User: Which surface of this MarR family transcriptional regulator from Vibrionaceae does my antibody Fv cover?

Target: MISGTKIKTFTDNIMAFRELVHDEIHPMQMVAFLEVMSTLPLTVSANHLCERFGISQASASRHCRVLTDRAGPNRKGYDICCWVYEPSDHRTKYLELTEKGRDLVEILNKRFK

Starting Fv: VH: EVQLVESGGGLIQPGGSLRLSCAASGLTLSSDYMHWVRQAPGKGLEWVSVLLYGVIENYADSVKGRFTISRNNSKNTLYLQMNSLRAEDTAIYYCARIPRRYLDSWGQGTLVTVSS VL: DIQMTQSPSSVSASVGDRVTITCRASQGISKYLAWYQQKPGKAPQLLIYAASNLQSGVPPRFSGSGSGTDFTLTITSLQPEDFASYYCQQSYKPYPLTFGGGTKVEIK

Structure prediction before any mutation:
């Protein structure tokens, strides 16, 4: 049996993403952000999301871009993540948190209380 | 330049509690991944705990429920609260950071001895 | 959890010798392996990251190789300051982070 408190907490978490990031934020963008905040640096790439969550490469790449400052040509993203390149391979890139992304983590942490 | 200095180690009886501190300079704890790693005398390295982005905690199974990692941002200090200590917790405890998947800065360590 | 098996547990060697240390992961970890050096009474220091990249300030006599499950650290001309313990560590699955059991390099 699912408690009413657990349902409210889940709803509040979803609403926090909508209020703080964008009211049209996609569920996979929320998942990708949560993956970034809970794993080692230099871990979450488009390929990582493909493998872990079973989405296509094109979908993973699009969701990653939306989390950064540029979702596409002449299209702004949410700027809660940024690209960081593998030190030994300039073509491999990963999502990491921006200052805005770190601020979001702090706010989410307070709401989950 | 990152510097990490541990303190708070000592001799304690089983079942006791101890709080370790790691004073950091050259980094801001809320923007980094901070770890506790321990080494029993004459033994290898064992990861103990991490504080991700200053707020998200994870623990090795051997210490879960007994140890708590935390921080004080105004003092730029990481803590490890150790409760219900056991003889097997005897070790040198290091704090370390991992900016790029690898522990590239370590403190000098502080010794915790748990014995009667 | 990913187990790291390191061998040998110790090696006796002379200055100028070539020393090879191996590390095996219980599953594929790509290139996400580090090597640490720990001198007696000191904290570990990062030598090699991402299997083969030397950390800044590490002498070129150290090298790392491997990918997947099998990794090697090589010291091509052992110097007096290289007598220490060496540890591999995987960072492929982030928690727990796991280390090899260590290799102590001693003076023959």

Expert: It covers a helix end and the following loop, Met37 to Thr43, plus a strand around Glu96 and a helix bearing Arg102. These structures and all binding effects are computed predictions, with no experimental measurements behind them. H: and L: mark the binder's heavy and light chains, each numbered sequentially; unprefixed residues are the target's.

User: The first trial puts tryptophan in place of H:Arg100, which rests against Leu42 from CDR-H3. How do you rate it for binding?

Expert: Neutral, most likely, by prediction. The ring keeps Leu42 and reaches Val84 and Pro87, but that extra nonpolar contact brings no clear gain.

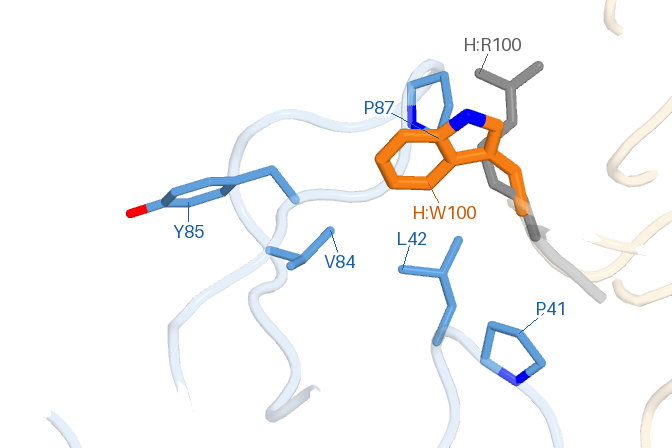
Tryptophan in place of H:Arg100 near Leu42, Val84 and Pro87, with the old side chain gray, the new orange and the target blue. Each close-up shows one of several predicted models, with close polar atoms joined by dashes; some don't hold up in repeat predictions, and the text doesn't count them.

User: Next is glutamine in place of H:Leu52, which touches Ser38 from CDR-H2. Up, down or flat?

Expert: Down, in the prediction, with no reliable placement of the binder. A polar amide may suit this spot less than leucine does.

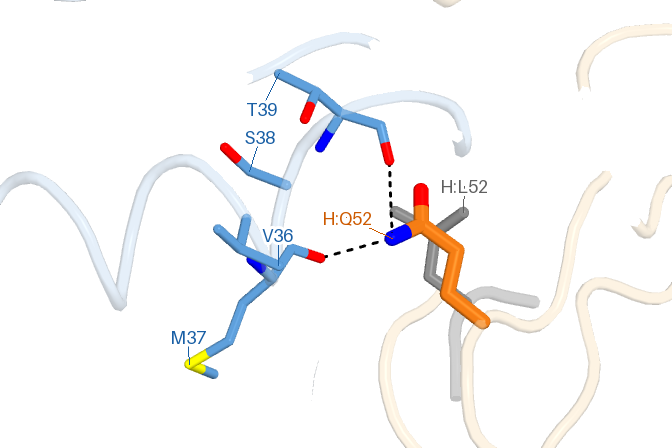
Glutamine in place of H:Leu52, near Met37 and Ser38.

User: Take asparagine in place of H:Val55, glutamate in place of H:Arg100 and arginine in place of L:Lys31. The originals meet Asn109, Leu42 and, faintly, Glu86 and Ser88, respectively. How would you categorise this?

Expert: Strongly affinity-reducing, as modelled. The binding mode becomes uncertain. Reversing a charge near the target's acidic loop could hurt, but no mutation is isolated.

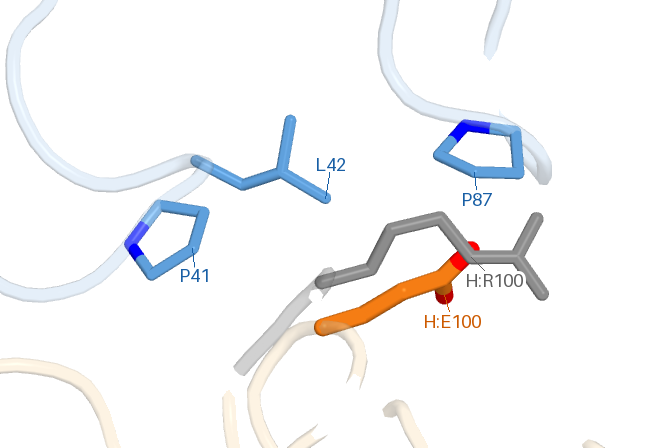
Glutamate in place of H:Arg100, near Leu42 and Pro87.

User: Consider tyrosine in place of H:Leu52, glycine in place of H:Tyr53 and isoleucine in place of L:Asn53. H:Leu52 touches Ser38; H:Tyr53 lies against Met37, Leu97 and Arg102 and hydrogen-bonds to Glu96; L:Asn53 bonds to Ser88. Worth synthesizing for tighter binding?

Expert: No, it is predicted to bind far worse, with no dependable docking. Deleting a well-connected ring is a plausible cause, though the other mutations may contribute.

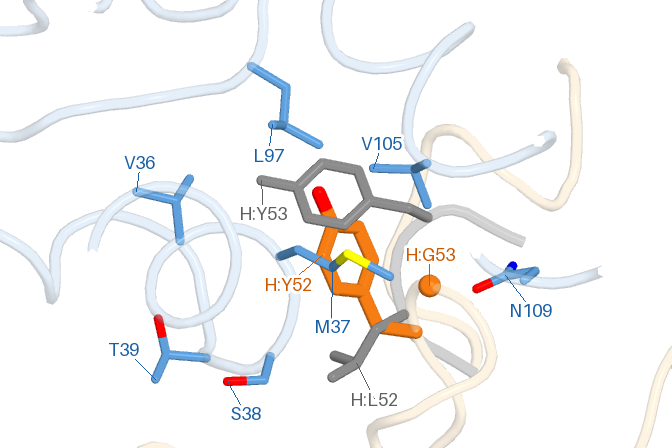
Tyrosine in place of H:Leu52 and glycine in place of H:Tyr53, near Met37, Ser38 and Leu97.

User: How do you rate valine in place of L:Ser91, a CDR-L3 residue that grazes Leu40?

Expert: Harmful, most likely, on the computed result. The complex is too uncertain for contacts to explain why.

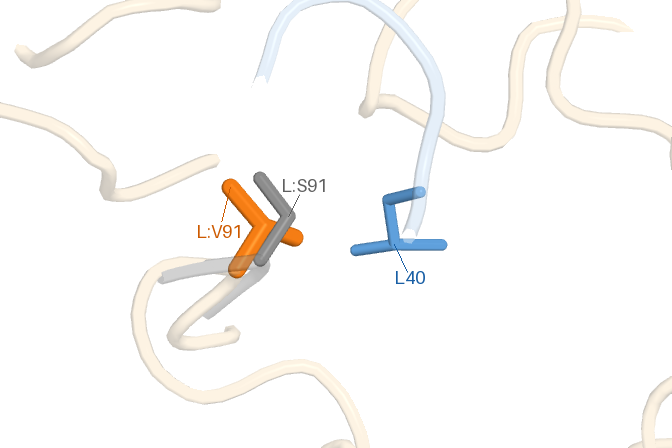
Valine in place of L:Ser91, beside Leu40.

User: Now leucine in place of H:Ser30, proline in place of H:Arg100 and threonine in place of H:Arg101. H:Ser30 brushes Arg102, H:Arg100 meets Leu42, and H:Arg101 covers Leu40 and Leu42 while hydrogen-bonding to Thr43 and the Leu42 backbone. Which way does binding go?

Expert: Far down, by prediction, and no clear arrangement emerges. Threonine probably cannot span arginine's contacts, and proline may distort CDR-H3, but the effects are inseparable.

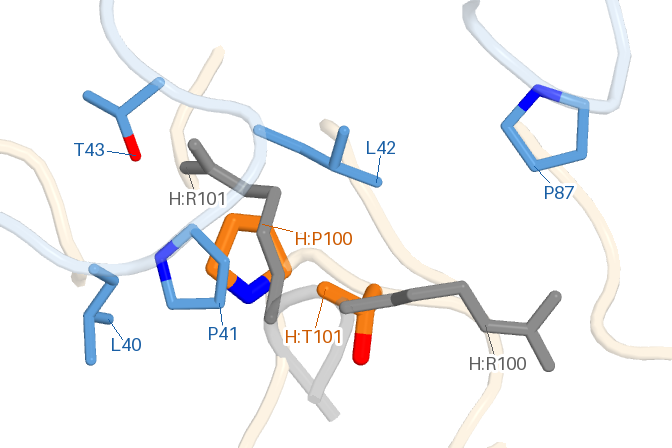
Proline in place of H:Arg100 and threonine in place of H:Arg101, near Leu40, Leu42 and Thr43.

User: Categorise serine in place of H:Val55, valine in place of H:Ile56 and lysine in place of H:Arg100. The originals contact Asn109, Met37 and Leu42, respectively.

Expert: Expected to be sharply affinity-reducing. No trustworthy complex appears. Trimming neighbouring nonpolar side chains might weaken CDR-H2's hold, though the culprit is unresolved.

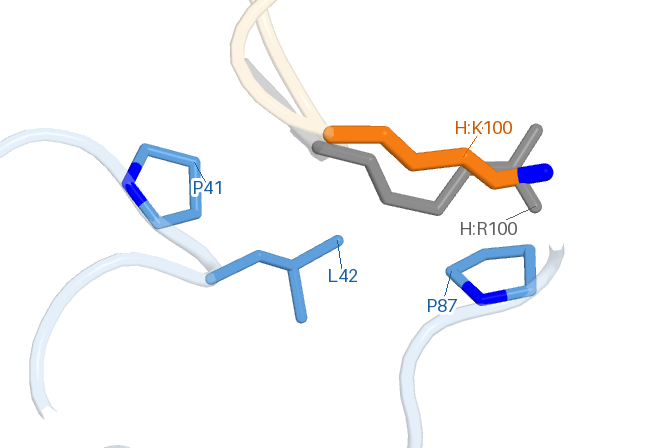
Lysine in place of H:Arg100, near Pro41 and Leu42.

User: Is tyrosine in place of L:Pro94, which sits against Thr39 and Leu40 from CDR-L3, worth making?

Expert: Yes, it is predicted to bind far better and becomes the incumbent. The tyrosine keeps Thr39 and hydrogen-bonds to Glu35 and Arg52. Its hydroxyl can both donate and accept, which probably suits this oppositely charged pair. Heavy-chain contacts also rearrange, with H:Tyr53 trading Met37 for Val36.

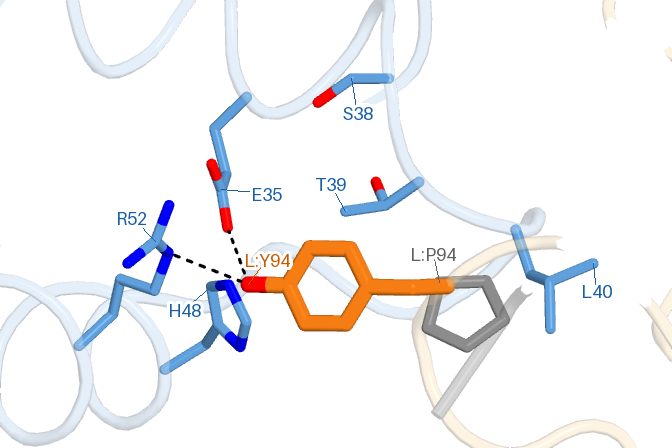
Tyrosine in place of L:Pro94, near Glu35, Thr39 and Arg52.

User: Then rate leucine in place of L:Tyr94, the residue bonding to Glu35 and Arg52.

Expert: Very harmful, the prediction suggests. Leucine touches Ser38, Thr39 and Leu40 and makes a backbone bond with Ser38, but the bonds to Glu35 and Arg52 vanish, as does L:Lys93's salt bridge to Glu51. Nonpolar bulk apparently cannot replace tyrosine's polar reach.

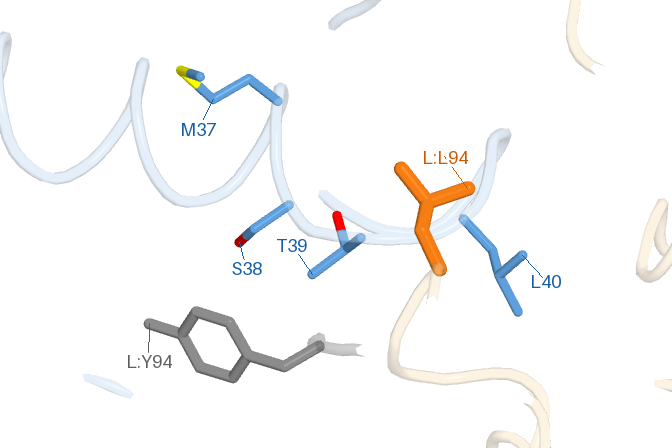
Leucine in place of L:Tyr94 near Ser38, Thr39 and Leu40, with the old binder laid onto the new pose.

User: Try glutamate in place of H:Ile56, lysine in place of H:Arg100 and glutamate in place of L:Tyr94. In the incumbent, H:Ile56 meets Met37 and Val105, H:Arg100 meets Pro87, and L:Tyr94 links Glu35 and Arg52. Up, down or flat?

Expert: Steeply down, as computed, with the binder's position unresolved. One new carboxylate would face nonpolar residues and the other might repel Glu35, though neither is tested alone.

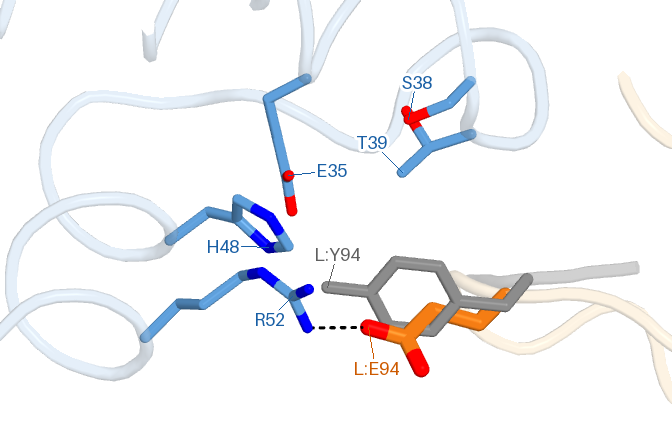
Glutamate in place of L:Tyr94, near Glu35, His48 and Arg52.

User: What category fits leucine in place of H:Arg100, with alanine in place of both L:Tyr94 and L:Tyr95? That involves the Pro87 contact, the Glu35 and Arg52 bonds, and L:Tyr95's contact with Leu40.

Expert: Heavily affinity-reducing, by prediction. No convincing fit is found. Removing both rings probably strips much of CDR-L3's grip, consistent with the leucine result at L:Tyr94.

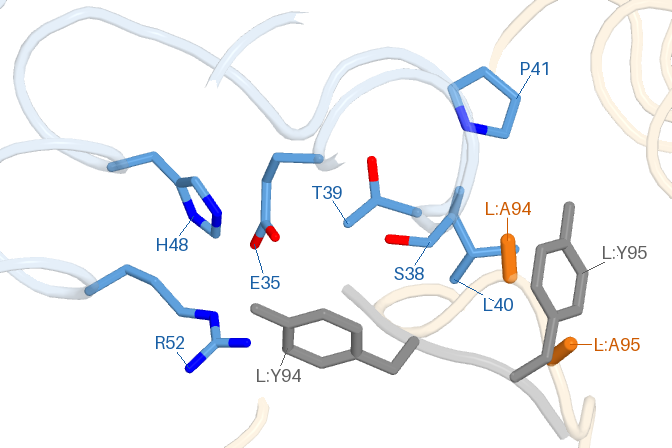
Alanine in place of L:Tyr94 and L:Tyr95 near Glu35, Leu40 and Arg52, with the variant laid onto the earlier design's pose.

User: Another trial has aspartate in place of H:Val55, methionine in place of H:Ile56 and histidine in place of L:Lys93. H:Val55 touches Val105 and Glu106, and H:Ile56 touches Met37 and Val105. L:Lys93 meets Thr43 and His48, pairs backbones with Leu40 and salt-bridges Glu51. Worth synthesizing?

Expert: No, it is modelled to bind worse. The binder shifts: aspartate and methionine reach Asn109, while histidine keeps lysine's contacts except the salt bridge. H:Tyr33 and H:Tyr53 lose their bonds to Glu96. An acid near Glu106 may drive the shift, but that is unproven.

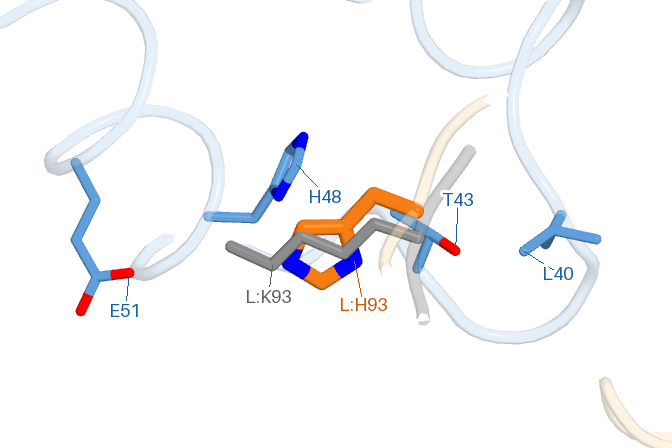
Histidine in place of L:Lys93, near Leu40, His48 and Glu51.

User: Rate valine in place of H:Ile98, phenylalanine in place of L:Tyr32 and arginine in place of L:Ser91. H:Ile98 has no steady contact now, L:Tyr32 skims Glu86 and the target's Tyr94, and L:Ser91 skims Leu40.

Expert: Predicted neutral, so the incumbent stays. Arginine lies along Leu40 and bonds to the Pro41 backbone, while valine and phenylalanine make no lasting contact. H:Arg101 gains a salt bridge to Glu86. Gains may be offset by costs the contacts don't show.

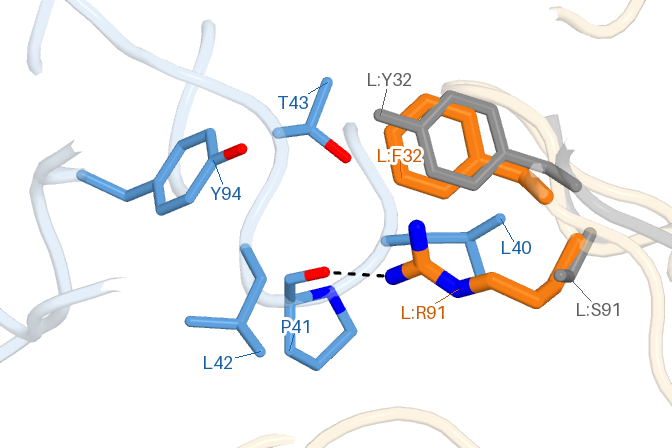
Arginine in place of L:Ser91 and phenylalanine in place of L:Tyr32, near Leu40, Pro41 and the target's Tyr94.

User: What about just valine in place of H:Ile56, which contacts Met37 and Val105? Up, down or flat?

Expert: Flat, as modelled. Valine only brushes Met37, and the tyrosine bonds to Glu96 go. However, H:Leu52, H:Tyr53 and H:Val55 regain Ser38, Met37 and Asn109, respectively, which may compensate.

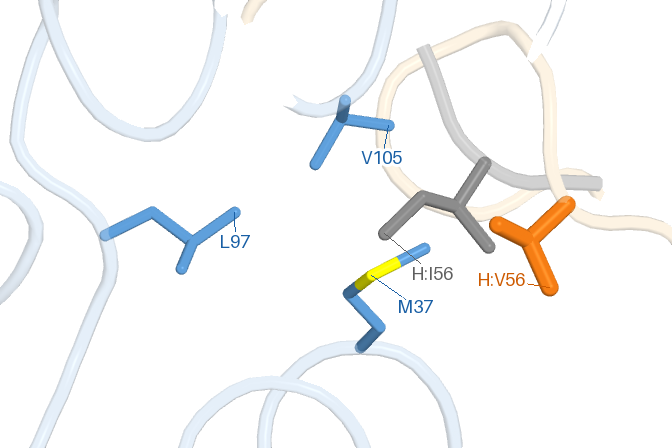
Valine in place of H:Ile56, near Met37 and Val105.

User: Categorise histidine in place of H:Arg100, which lies against Pro87.

Expert: Affinity-neutral, by prediction. Histidine touches Leu42 and Pro87, while H:Arg101 loses its packing against Leu42. As with tryptophan, a ring seems tolerated without adding much.

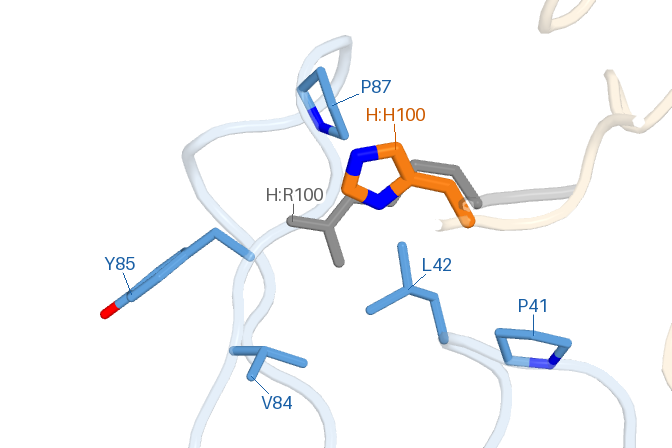
Histidine in place of H:Arg100, near Leu42 and Pro87.

User: Is tryptophan in place of L:Tyr95, which rests on Leu40, worth making?

Expert: Probably not; predicted binding looks unchanged. Tryptophan keeps Leu40 and adds Thr39, while H:Tyr53 loses Val36. Either aromatic ring appears sufficient here.

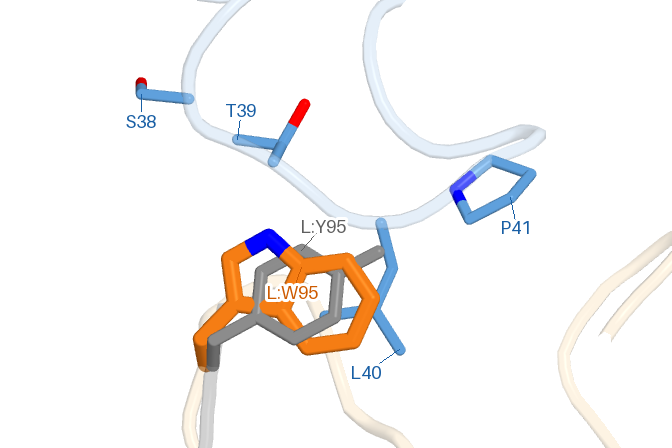
Tryptophan in place of L:Tyr95, near Thr39 and Leu40.

User: Rate valine in place of H:Ile56, tyrosine in place of H:Asn58 and glycine in place of L:Lys93. H:Ile56 meets Met37 and Val105, H:Asn58 has no stable partner, and L:Lys93 engages Leu40, Thr43, His48 and Glu51.

Expert: Beneficial, most likely, and the predicted gain makes this the incumbent. H:Tyr58 lies against Ser38 and hydrogen-bonds to its backbone. Glycine keeps only the backbone bond to Leu40, so the salt bridge looks dispensable. Valine again just brushes Met37 and was neutral alone, pointing to the tyrosine, the glycine or the combination.

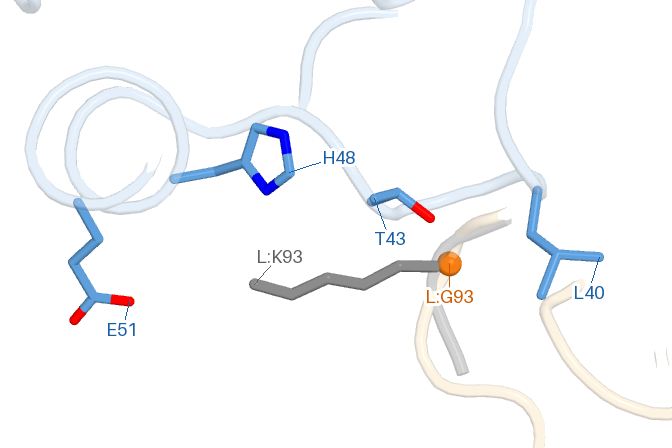
Glycine in place of L:Lys93, near Leu40, His48 and Glu51.

User: Now asparagine in place of both H:Tyr53 and H:Tyr58, with histidine in place of H:Arg100. H:Tyr53 covers Met37, Leu97 and Arg102, H:Tyr58 holds Ser38, and H:Arg100 meets Leu42 and Pro87. Up, down or flat?

Expert: Far down, in the prediction. H:Asn53 keeps only Leu97, H:Asn58 hardly reaches Ser38, and H:Ser30 loses its backbone bond to Arg102. Histidine preserves arginine's contacts and was neutral earlier, so the missing rings are the likelier cause, in unknown shares.

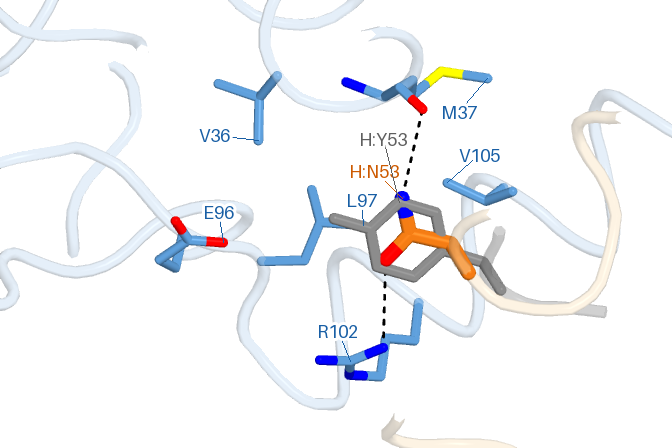
Asparagine in place of H:Tyr53, near Met37, Leu97 and Arg102.

User: Which design is best overall?

Expert: The incumbent carrying H:Val56, H:Tyr58, L:Gly93 and L:Tyr94. It is predicted to bind far better than the start, with a confidently modelled interface.

Final Fv: VH: EVQLVESGGGLIQPGGSLRLSCAASGLTLSSDYMHWVRQAPGKGLEWVSVLLYGVVEYYADSVKGRFTISRNNSKNTLYLQMNSLRAEDTAIYYCARIPRRYLDSWGQGTLVTVSS VL: DIQMTQSPSSVSASVGDRVTITCRASQGISKYLAWYQQKPGKAPQLLIYAASNLQSGVPPRFSGSGSGTDFTLTITSLQPEDFASYYCQQSYGYYPLTFGGGTKVEIK

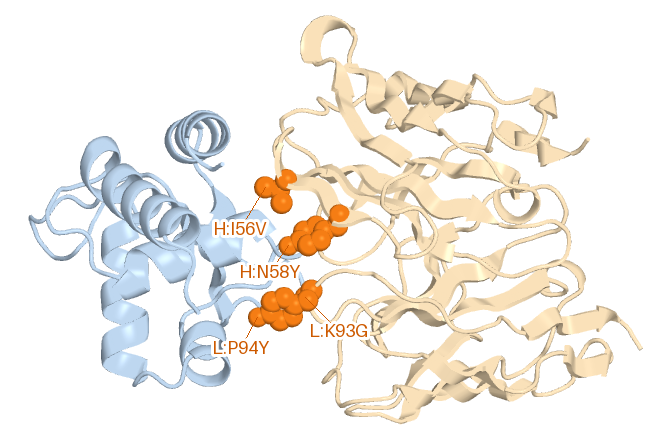
The whole final complex, with the target pale blue, the binder pale orange and side chains differing from the start as orange spheres.

User: What does this target want from a binder?

Expert: The predictions most clearly favor L:Tyr94, a ring with a polar tip that bonds to Glu35, Arg52 and, in the final design, His48. They favor nonpolar cover for Leu40 from H:Ile98, L:Leu97 and an aromatic at L:Tyr95, with the target loop's backbone held by L:Gly93 and H:Arg101.

On the heavy chain, they favor leucine at H:Leu52 and, on evidence from combined mutations, rings at H:Tyr53 over Met37, Leu97 and Arg102 and at H:Tyr58 against Ser38. H:Arg100 tolerates tryptophan or histidine, and H:Val56 can equally be isoleucine in the background tested.

They argue against replacing L:Tyr94, especially with leucine, and against glutamine for H:Leu52 or valine for L:Ser91. More tentatively, avoid shrinking H:Tyr53 or H:Arg101, and avoid polar or acidic residues where H:Val55 and H:Val56 sit.